# Side-chain replacements in a minibinder against bacterial 2-iminobutanoate/2-iminopropanoate deaminase

Target sequence: MSNKPRAILTGNAPAPAGHYSQATRSGSNLYISGQLPIRTDKVPLPDREFETQARQAIANMLAILEAAGGKAEDLCRVTAYIVGVENWPEFNRIYSDMLGGAKPARTVVPVPELHYGHLVEIDAIAAIPDQD

Starting binder, 79 residues: SIRDRMEEYSKITIYRRGDDDPDAEFILSGDPDKAYRDMIEEVRAWYEADPDTSRVDFYDKNNKKLDTIDVEELLREDQ

This is the structural model for those sequences.
Amino acid sequence: MSNKPRAILTGNAPAPAGHYSQATRSGSNLYISGQLPIRTDKVPLPDREFETQARQAIANMLAILEAAGGKAEDLCRVTAYIVGVENWPEFNRIYSDMLGGAKPARTVVPVPELHYGHLVEIDAIAAIPDQD
Amino acid sequence: SIRDRMEEYSKITIYRRGDDDPDAEFILSGDPDKAYRDMIEEVRAWYEADPDTSRVDFYDKNNKKLDTIDVEELLREDQ
Repeated sequence: MSNKPRAILTGNAPAPAGHYSQATRSGSNLYISGQLPIRTDKVPLPDREFETQARQAIANMLAILEAAGGKAEDLCRVTAYIVGVENWPEFNRIYSDMLGGAKPARTVVPVPELHYGHLVEIDAIAAIPDQD
Repeated sequence: SIRDRMEEYSKITIYRRGDDDPDAEFILSGDPDKAYRDMIEEVRAWYEADPDTSRVDFYDKNNKKLDTIDVEELLREDQ
């Protein structure tokens, strides 16, 4: 029996802009690629404020999770990269608001910059039971 | 044809020749015309990367398999 990883793709999140998938699934484990604050329709965000970007990046990650049949409570691990350590308290507020009661293992990493001047990138790992 | 039935489908799976485990699941979204174009673009990309890409299965929202088509037939039908 082959148990190879498979790509997971949805039009509800931004299409990959390179040689990667939005997520891969192996058994019950879902590995979600880093999500930048880009809209699925590629229309620019209304502004470049940290909150607007954080909400979009988290929404993209959650959209991929939901397309794969999961919900926030299925998250095992989240890694968030933020530009500007001073944005840490605002990130925490937005993050907790959007994840609700879900409290996966988490690392938040302040970084000097992200691609294209974005302020937030977020990836995740989830455990989702197989569905037949 | 597949194009005429797009509103029935909620996801596809893409397979290599001889494999029963899919290489990809693509969850369909948007109106039927958008879903069809997105699906064709994705299947073509998989086929161009690996010509052993051979079969696409189509499922409804309850994960019931509704249809199967050969990749090359599907891509010809897009003409």

The site centres on the target's strand from Arg6 to Thr10, with its flanking loops and a nearby helix bearing Ala67 and Ala68. The binder's second strand pairs with this strand through backbone hydrogen bonds. Below, residues belong to the binder unless marked as the target's.

All structures are models, and effects on binding are predicted from them rather than measured. Each variant is compared with the baseline, the best design so far. Replacements come in groups, so individual explanations are inferences.

## p.Phe26Leu + p.Ile27Phe + p.Glu41Arg

On the pairing strand, Phe26 touches target Leu9, and Ile27 touches target Thr10 and Ala67. Glu41, in the second helix, has no steady partner. The variant ranks higher and becomes the baseline.

Leu26 keeps its predecessor's contact. Phe27 additionally reaches target Ile8 and Ala68, and both its backbone and Lys34 hydrogen-bond to target Gly11. The ring probably fills the nonpolar space between the target's strand and helix better.

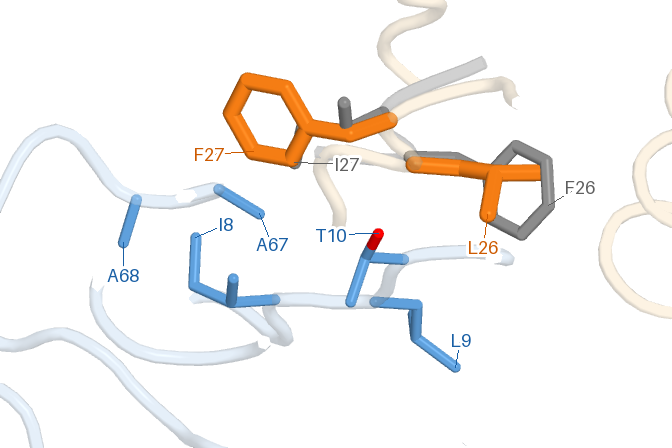
p.Ile27Phe and p.Phe26Leu near target Ile8, Leu9 and Ala67, with old side chains gray, new ones orange and target residues blue. These views use one predicted model apiece and draw its polar contacts as dashes; some don't hold up in repeat predictions, and the text doesn't count them.

## p.Asp23Gln + p.Glu25Thr + p.Glu42Asp

Strand residues Asp23 and Glu25 form salt bridges with target Lys4 and Arg6, respectively, while helical Glu42 rests against target Leu9. This combination ranks far lower. It yields no reliable binding geometry, so lost charge pairing is only a possible cause.

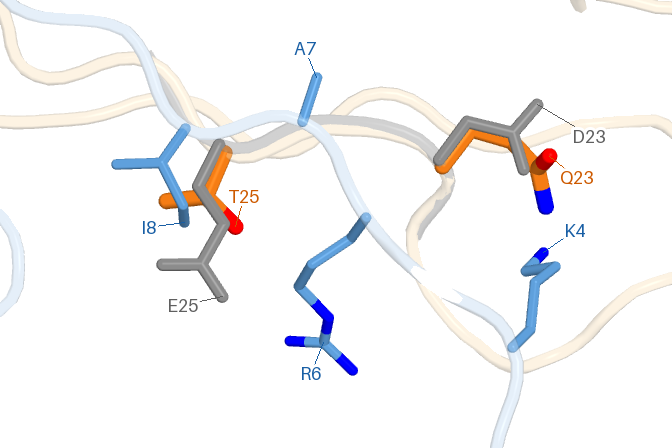
p.Glu25Thr and p.Asp23Gln overlaid on the baseline pose, near target Lys4 and Arg6.

## p.Ala24Phe + p.Leu26Phe + p.Glu42Val

Ala24 grazes the target strand, and Leu26 and Glu42 both contact target Leu9. In silico, the variant underperforms badly. Its placement is uncertain, though the added rings may crowd the paired strands.

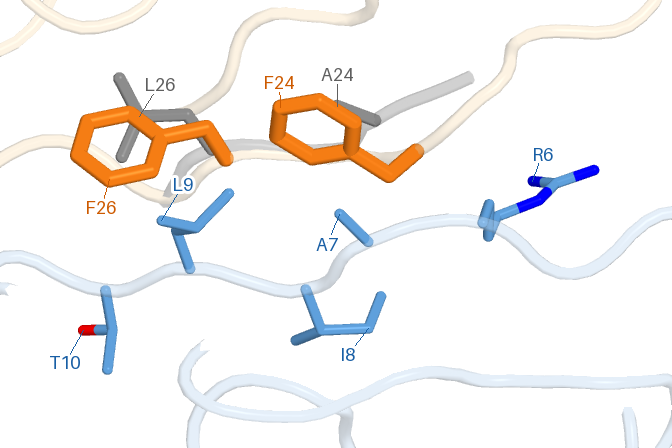
p.Leu26Phe and p.Ala24Phe overlaid on the baseline pose, along target Arg6 to Thr10.

## p.Asp21Arg + p.Leu26Tyr + p.Phe27Val

Loop residue Asp21 hydrogen-bonds to target Ser2, Leu26 meets target Leu9, and Phe27 spans the target's strand and helix. These replacements are expected to hurt.

Tyr26 preserves the contact, but Val27 packs only against target Ala67, and the hydrogen bonds to target Gly11 disappear. Arg21 also brings positive charge near target Lys4. Reduced packing and repulsion may both contribute.

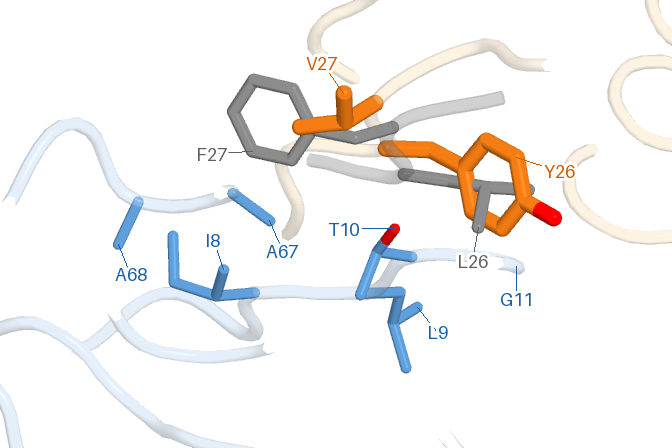
p.Phe27Val and p.Leu26Tyr beside target Leu9, Gly11 and Ala67.

## p.Pro22Phe + p.Phe27Glu + p.Ser29Asn

In the loops, Pro22 touches target Arg6 and Ser29 hydrogen-bonds to target Asn12. Between them, Phe27 covers the patch around target Ile8. The variant ranks lower.

Glu27 gains hydrogen bonds to target Thr10 and Asn12 but leaves target Ile8 and Ala68. Phe22 retains its partner, while Asn29 loses serine's bonds. The new polar contacts seem a poor trade for nonpolar burial.

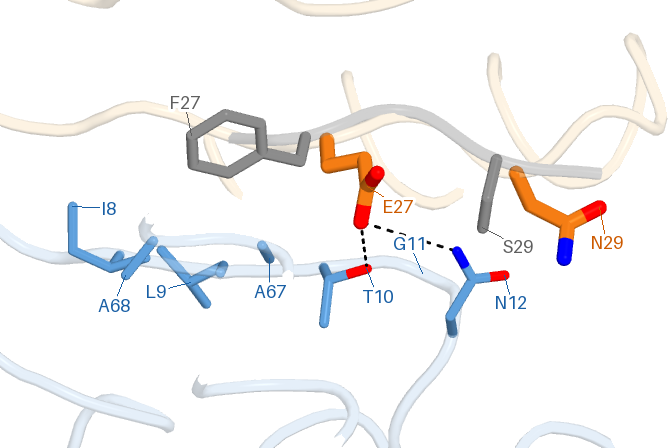
p.Phe27Glu and p.Ser29Asn near target Ile8, Thr10 and Asn12.

## p.Asp19Tyr + p.Asp23Tyr + p.Glu25Met

Asp19, in a loop, and Asp23 pair with target Lys4, and Glu25 with target Arg6. The result ranks far below the baseline. No dependable pose emerges, plausibly because these basic target residues lose their acidic partners together.

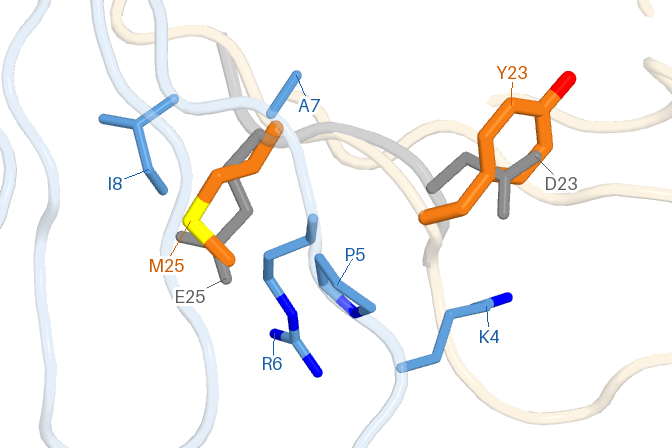
p.Glu25Met and p.Asp23Tyr superposed on the baseline pose, near target Lys4 and Arg6.

## p.Asp19Gln + p.Phe27Tyr + p.Glu42Asp

Asp19 pairs with target Lys4, Phe27 lies between the target's strand and helix, and Glu42 touches target Leu9. The variant underperforms in silico.

Asp42 keeps its contact, but Gln19 forfeits the salt bridge. Tyr27 loses packing with target Thr10 and the backbone bond to target Gly11, perhaps shifting to accommodate its hydroxyl.

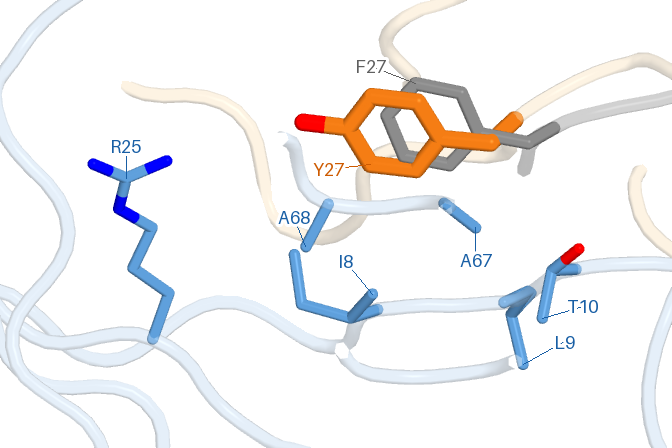
p.Phe27Tyr among target Ile8, Thr10, Ala67 and Ala68.

## p.Ser10Ala + p.Asp23Gln + p.Trp46Phe

Ser10, in the first strand, has no steady target contact. Asp23 pairs with target Lys4, and helical Trp46 touches target Ala7. This set is expected to help and is carried forward as the baseline.

Gln23 gives up the salt bridge but keeps its backbone bond, and Ala10 stays uninvolved. Phe46 reaches both target Ala7 and Leu9, while Ala24 settles against target Ala7. The smaller ring may allow a closer fit.

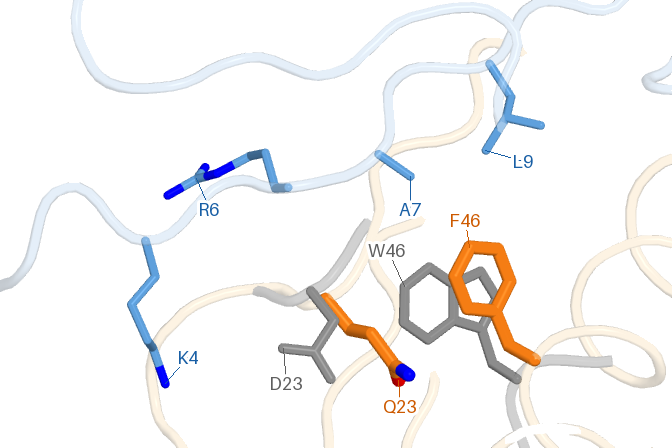
p.Asp23Gln and p.Trp46Phe beside target Lys4, Ala7 and Leu9.

## p.Leu26Tyr + p.Phe27Ile + p.Arg41Glu

Leu26 now contacts target Leu9 and Thr10, Phe27 bridges strand and helix, and Arg41 brushes target Ala15. The variant ranks much lower.

Tyr26 packs only against target Leu9, Ile27 only against target Ala67, and Glu41 has no steady partner. Lys34, Glu42 and Phe46 also lose contacts, suggesting that the binder's second helix sits less snugly.

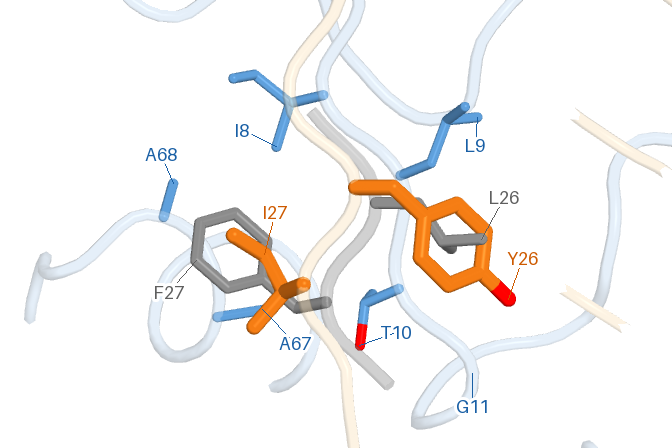
p.Phe27Ile and p.Leu26Tyr near target Leu9, Thr10 and Ala67.

## p.Glu7Pro + p.Ser29Ala + p.Ala45Ser

Helical Glu7 and Ala45 make no steady target contact, whereas Ser29 touches target Gly11 and hydrogen-bonds to target Asn12. The variant outperforms the baseline in silico and replaces it.

Pro7 and Ser45 remain off the interface. Ala29 keeps the packing without the hydrogen bonds, and Phe27 loses target Ala68. The contacts do not explain the gain.

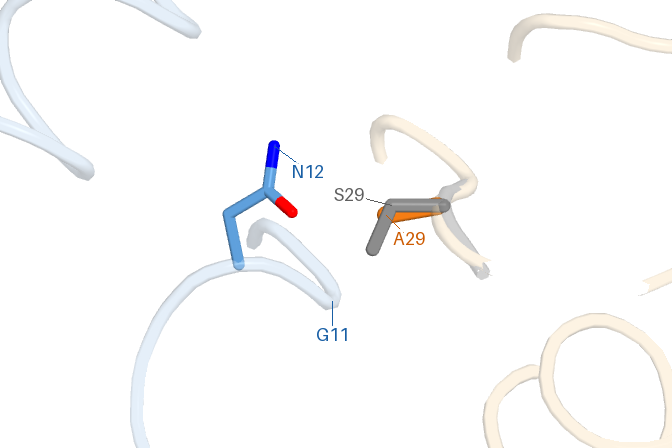
p.Ser29Ala beside target Gly11 and Asn12.

## p.Glu25Asp + p.Ala29Arg + p.Arg41Asn

Besides forming its salt bridge, Glu25 lies against target Arg6 and Ile8. Ala29 meets target Gly11, and Arg41 skims target Ala15. The replacements are expected to hurt considerably.

Asp25 retains the salt bridge and backbone bonds but loses the packing, suggesting that length matters as well as charge. Arg29 adds contact with target Asn12, though its bulk could also be responsible. Asn41 has no steady partner.

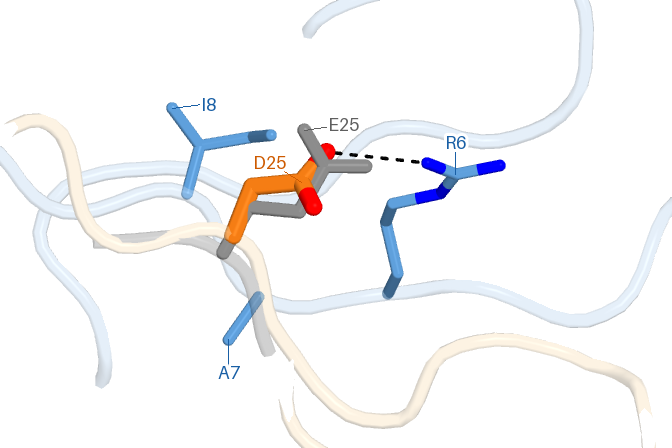
p.Glu25Asp beside target Arg6, Ala7 and Ile8.

## p.Asp19Ala + p.Leu26Val + p.Lys34Arg

Asp19 pairs with target Lys4, Leu26 touches target Leu9 and Thr10, and helical Lys34 bonds to the backbone of target Gly11. This variant ranks lower.

Arg34 preserves that bond. Likelier causes are the salt bridge missing at Ala19 and the shorter Val26, which no longer reaches target Thr10.

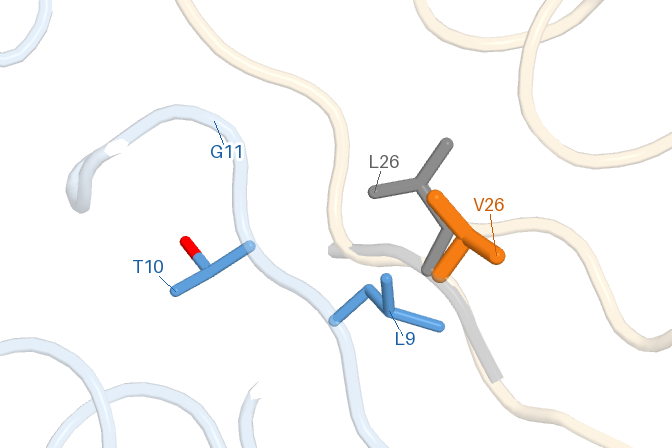
p.Leu26Val near target Leu9, Thr10 and Gly11.

## p.Phe27Trp + p.Ala29Gly + p.Arg37His

Phe27 contacts target Ile8, Thr10 and Ala67, Ala29 meets target Gly11, and helical Arg37 grazes target Asp41. The combination underperforms by a wide margin in silico.

Trp27 packs only against target Ala67, and His37 has no steady contact. Trp27 and Gly29 both let go of target Gly11. Tryptophan may be too large, and glycine may loosen the loop.

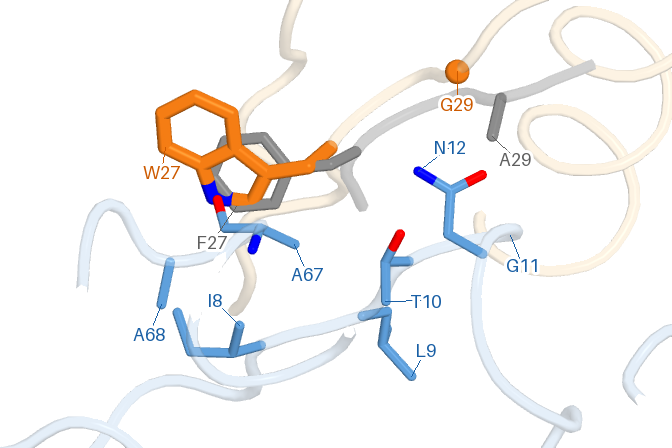
p.Phe27Trp and p.Ala29Gly near target Ile8, Gly11 and Ala67.

## p.Glu25Ala + p.Leu26Met + p.Ala29Lys

Glu25 engages target Arg6 and Ile8, Leu26 target Leu9 and Thr10, and Ala29 target Gly11. The variant ranks far lower. It cannot be positioned with confidence, but alanine would offer neither glutamate's charge nor its reach.

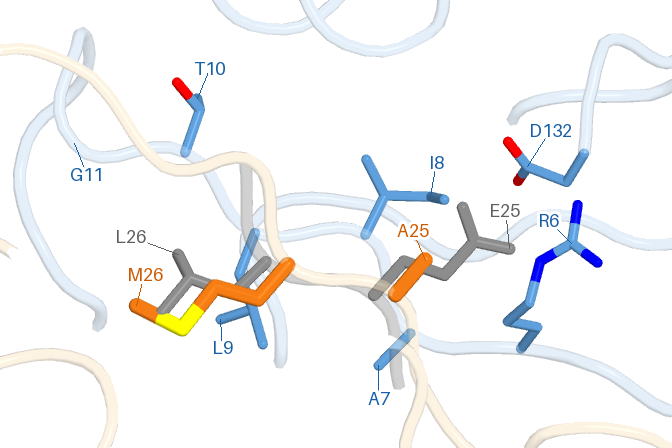
p.Glu25Ala and p.Leu26Met along target Arg6 to Gly11.

## p.Leu26Ala + p.Phe27Trp + p.Arg37Tyr

Leu26 and Phe27 together cover target Ile8 to Thr10, while Arg37 lightly contacts target Asp41. These changes are expected to hurt greatly. The bound arrangement is unresolved; shrinking one central side chain while enlarging its neighbour may spoil the fit.

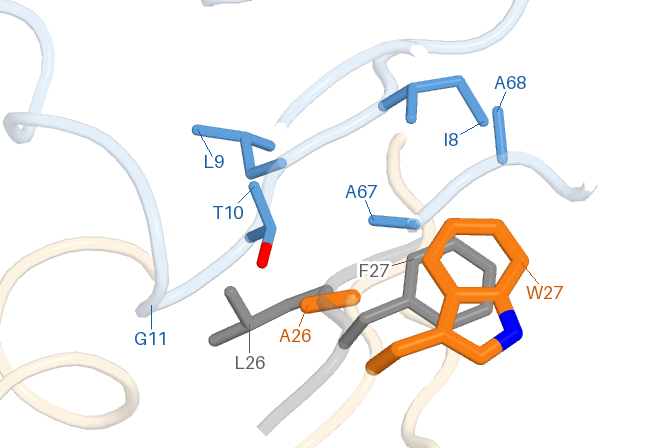
p.Phe27Trp and p.Leu26Ala overlaid on the baseline pose, near target Ile8, Leu9 and Ala67.

## p.Phe27Tyr + p.Arg37Ala + p.Phe46Met

Phe27 occupies the patch around target Ile8, Arg37 brushes target Asp41, and Phe46 rests on target Ala7 and Leu9. The variant ranks far below the baseline.

Tyr27 keeps phenylalanine's contacts and adds target Ala68, so its hydroxyl need not disrupt packing. Neither Ala37 nor Met46 steadily touches the target, making loss of the ring at 46 the leading suspect.

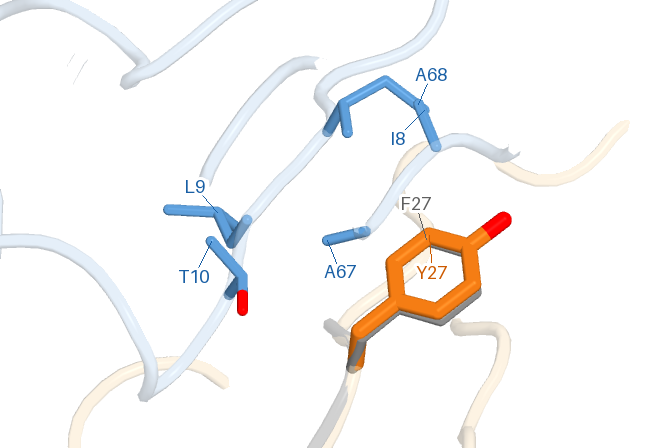
p.Phe27Tyr beside target Ile8, Thr10, Ala67 and Ala68.

## Final design and target preferences

The best design carries p.Glu7Pro + p.Ser10Ala + p.Asp23Gln + p.Phe26Leu + p.Ile27Phe + p.Ser29Ala + p.Glu41Arg + p.Ala45Ser + p.Trp46Phe. It ranks far higher than the start, with a confidently predicted interface.

Final sequence: SIRDRMPEYAKITIYRRGDDDPQAELFLAGDPDKAYRDMIREVRSFYEADPDTSRVDFYDKNNKKLDTIDVEELLREDQ

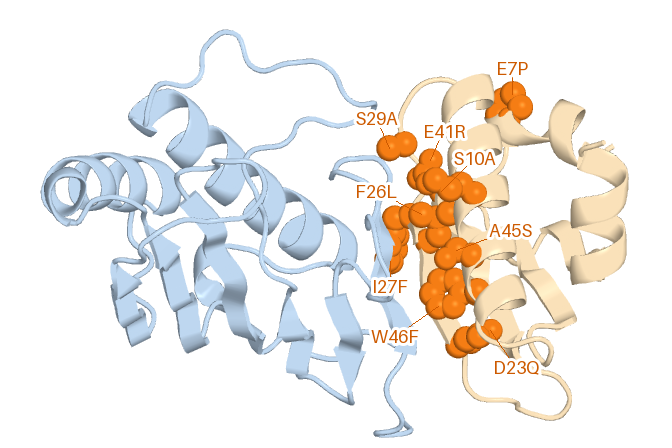
The final complex, with the target pale blue, the binder pale orange and side chains that differ from the start as orange spheres.

The predictions favor a binder strand whose backbone pairs with target Ala7, Leu9 and Gly11. Along it, they prefer glutamate at 25 for charge and reach toward target Arg6 and Ile8, medium-sized leucine at 26 against target Leu9 and Thr10, and phenylalanine at 27 between the target's strand and helix.

Around this core, they favor Phe46 over target Ala7 and Leu9, Glu42 against target Leu9, an acid at 19 for target Lys4, and, beside target Gly11, a small alanine at 29 and a hydrogen-bond donor at 34. The salt bridge at 23 and the hydrogen bonds at 29 appear dispensable.

Although no replacement is tested alone, the predictions argue against shortening or neutralizing Glu25, placing aromatic or smaller residues at 26, putting branched aliphatic, charged or larger residues at 27, and removing the ring at 46.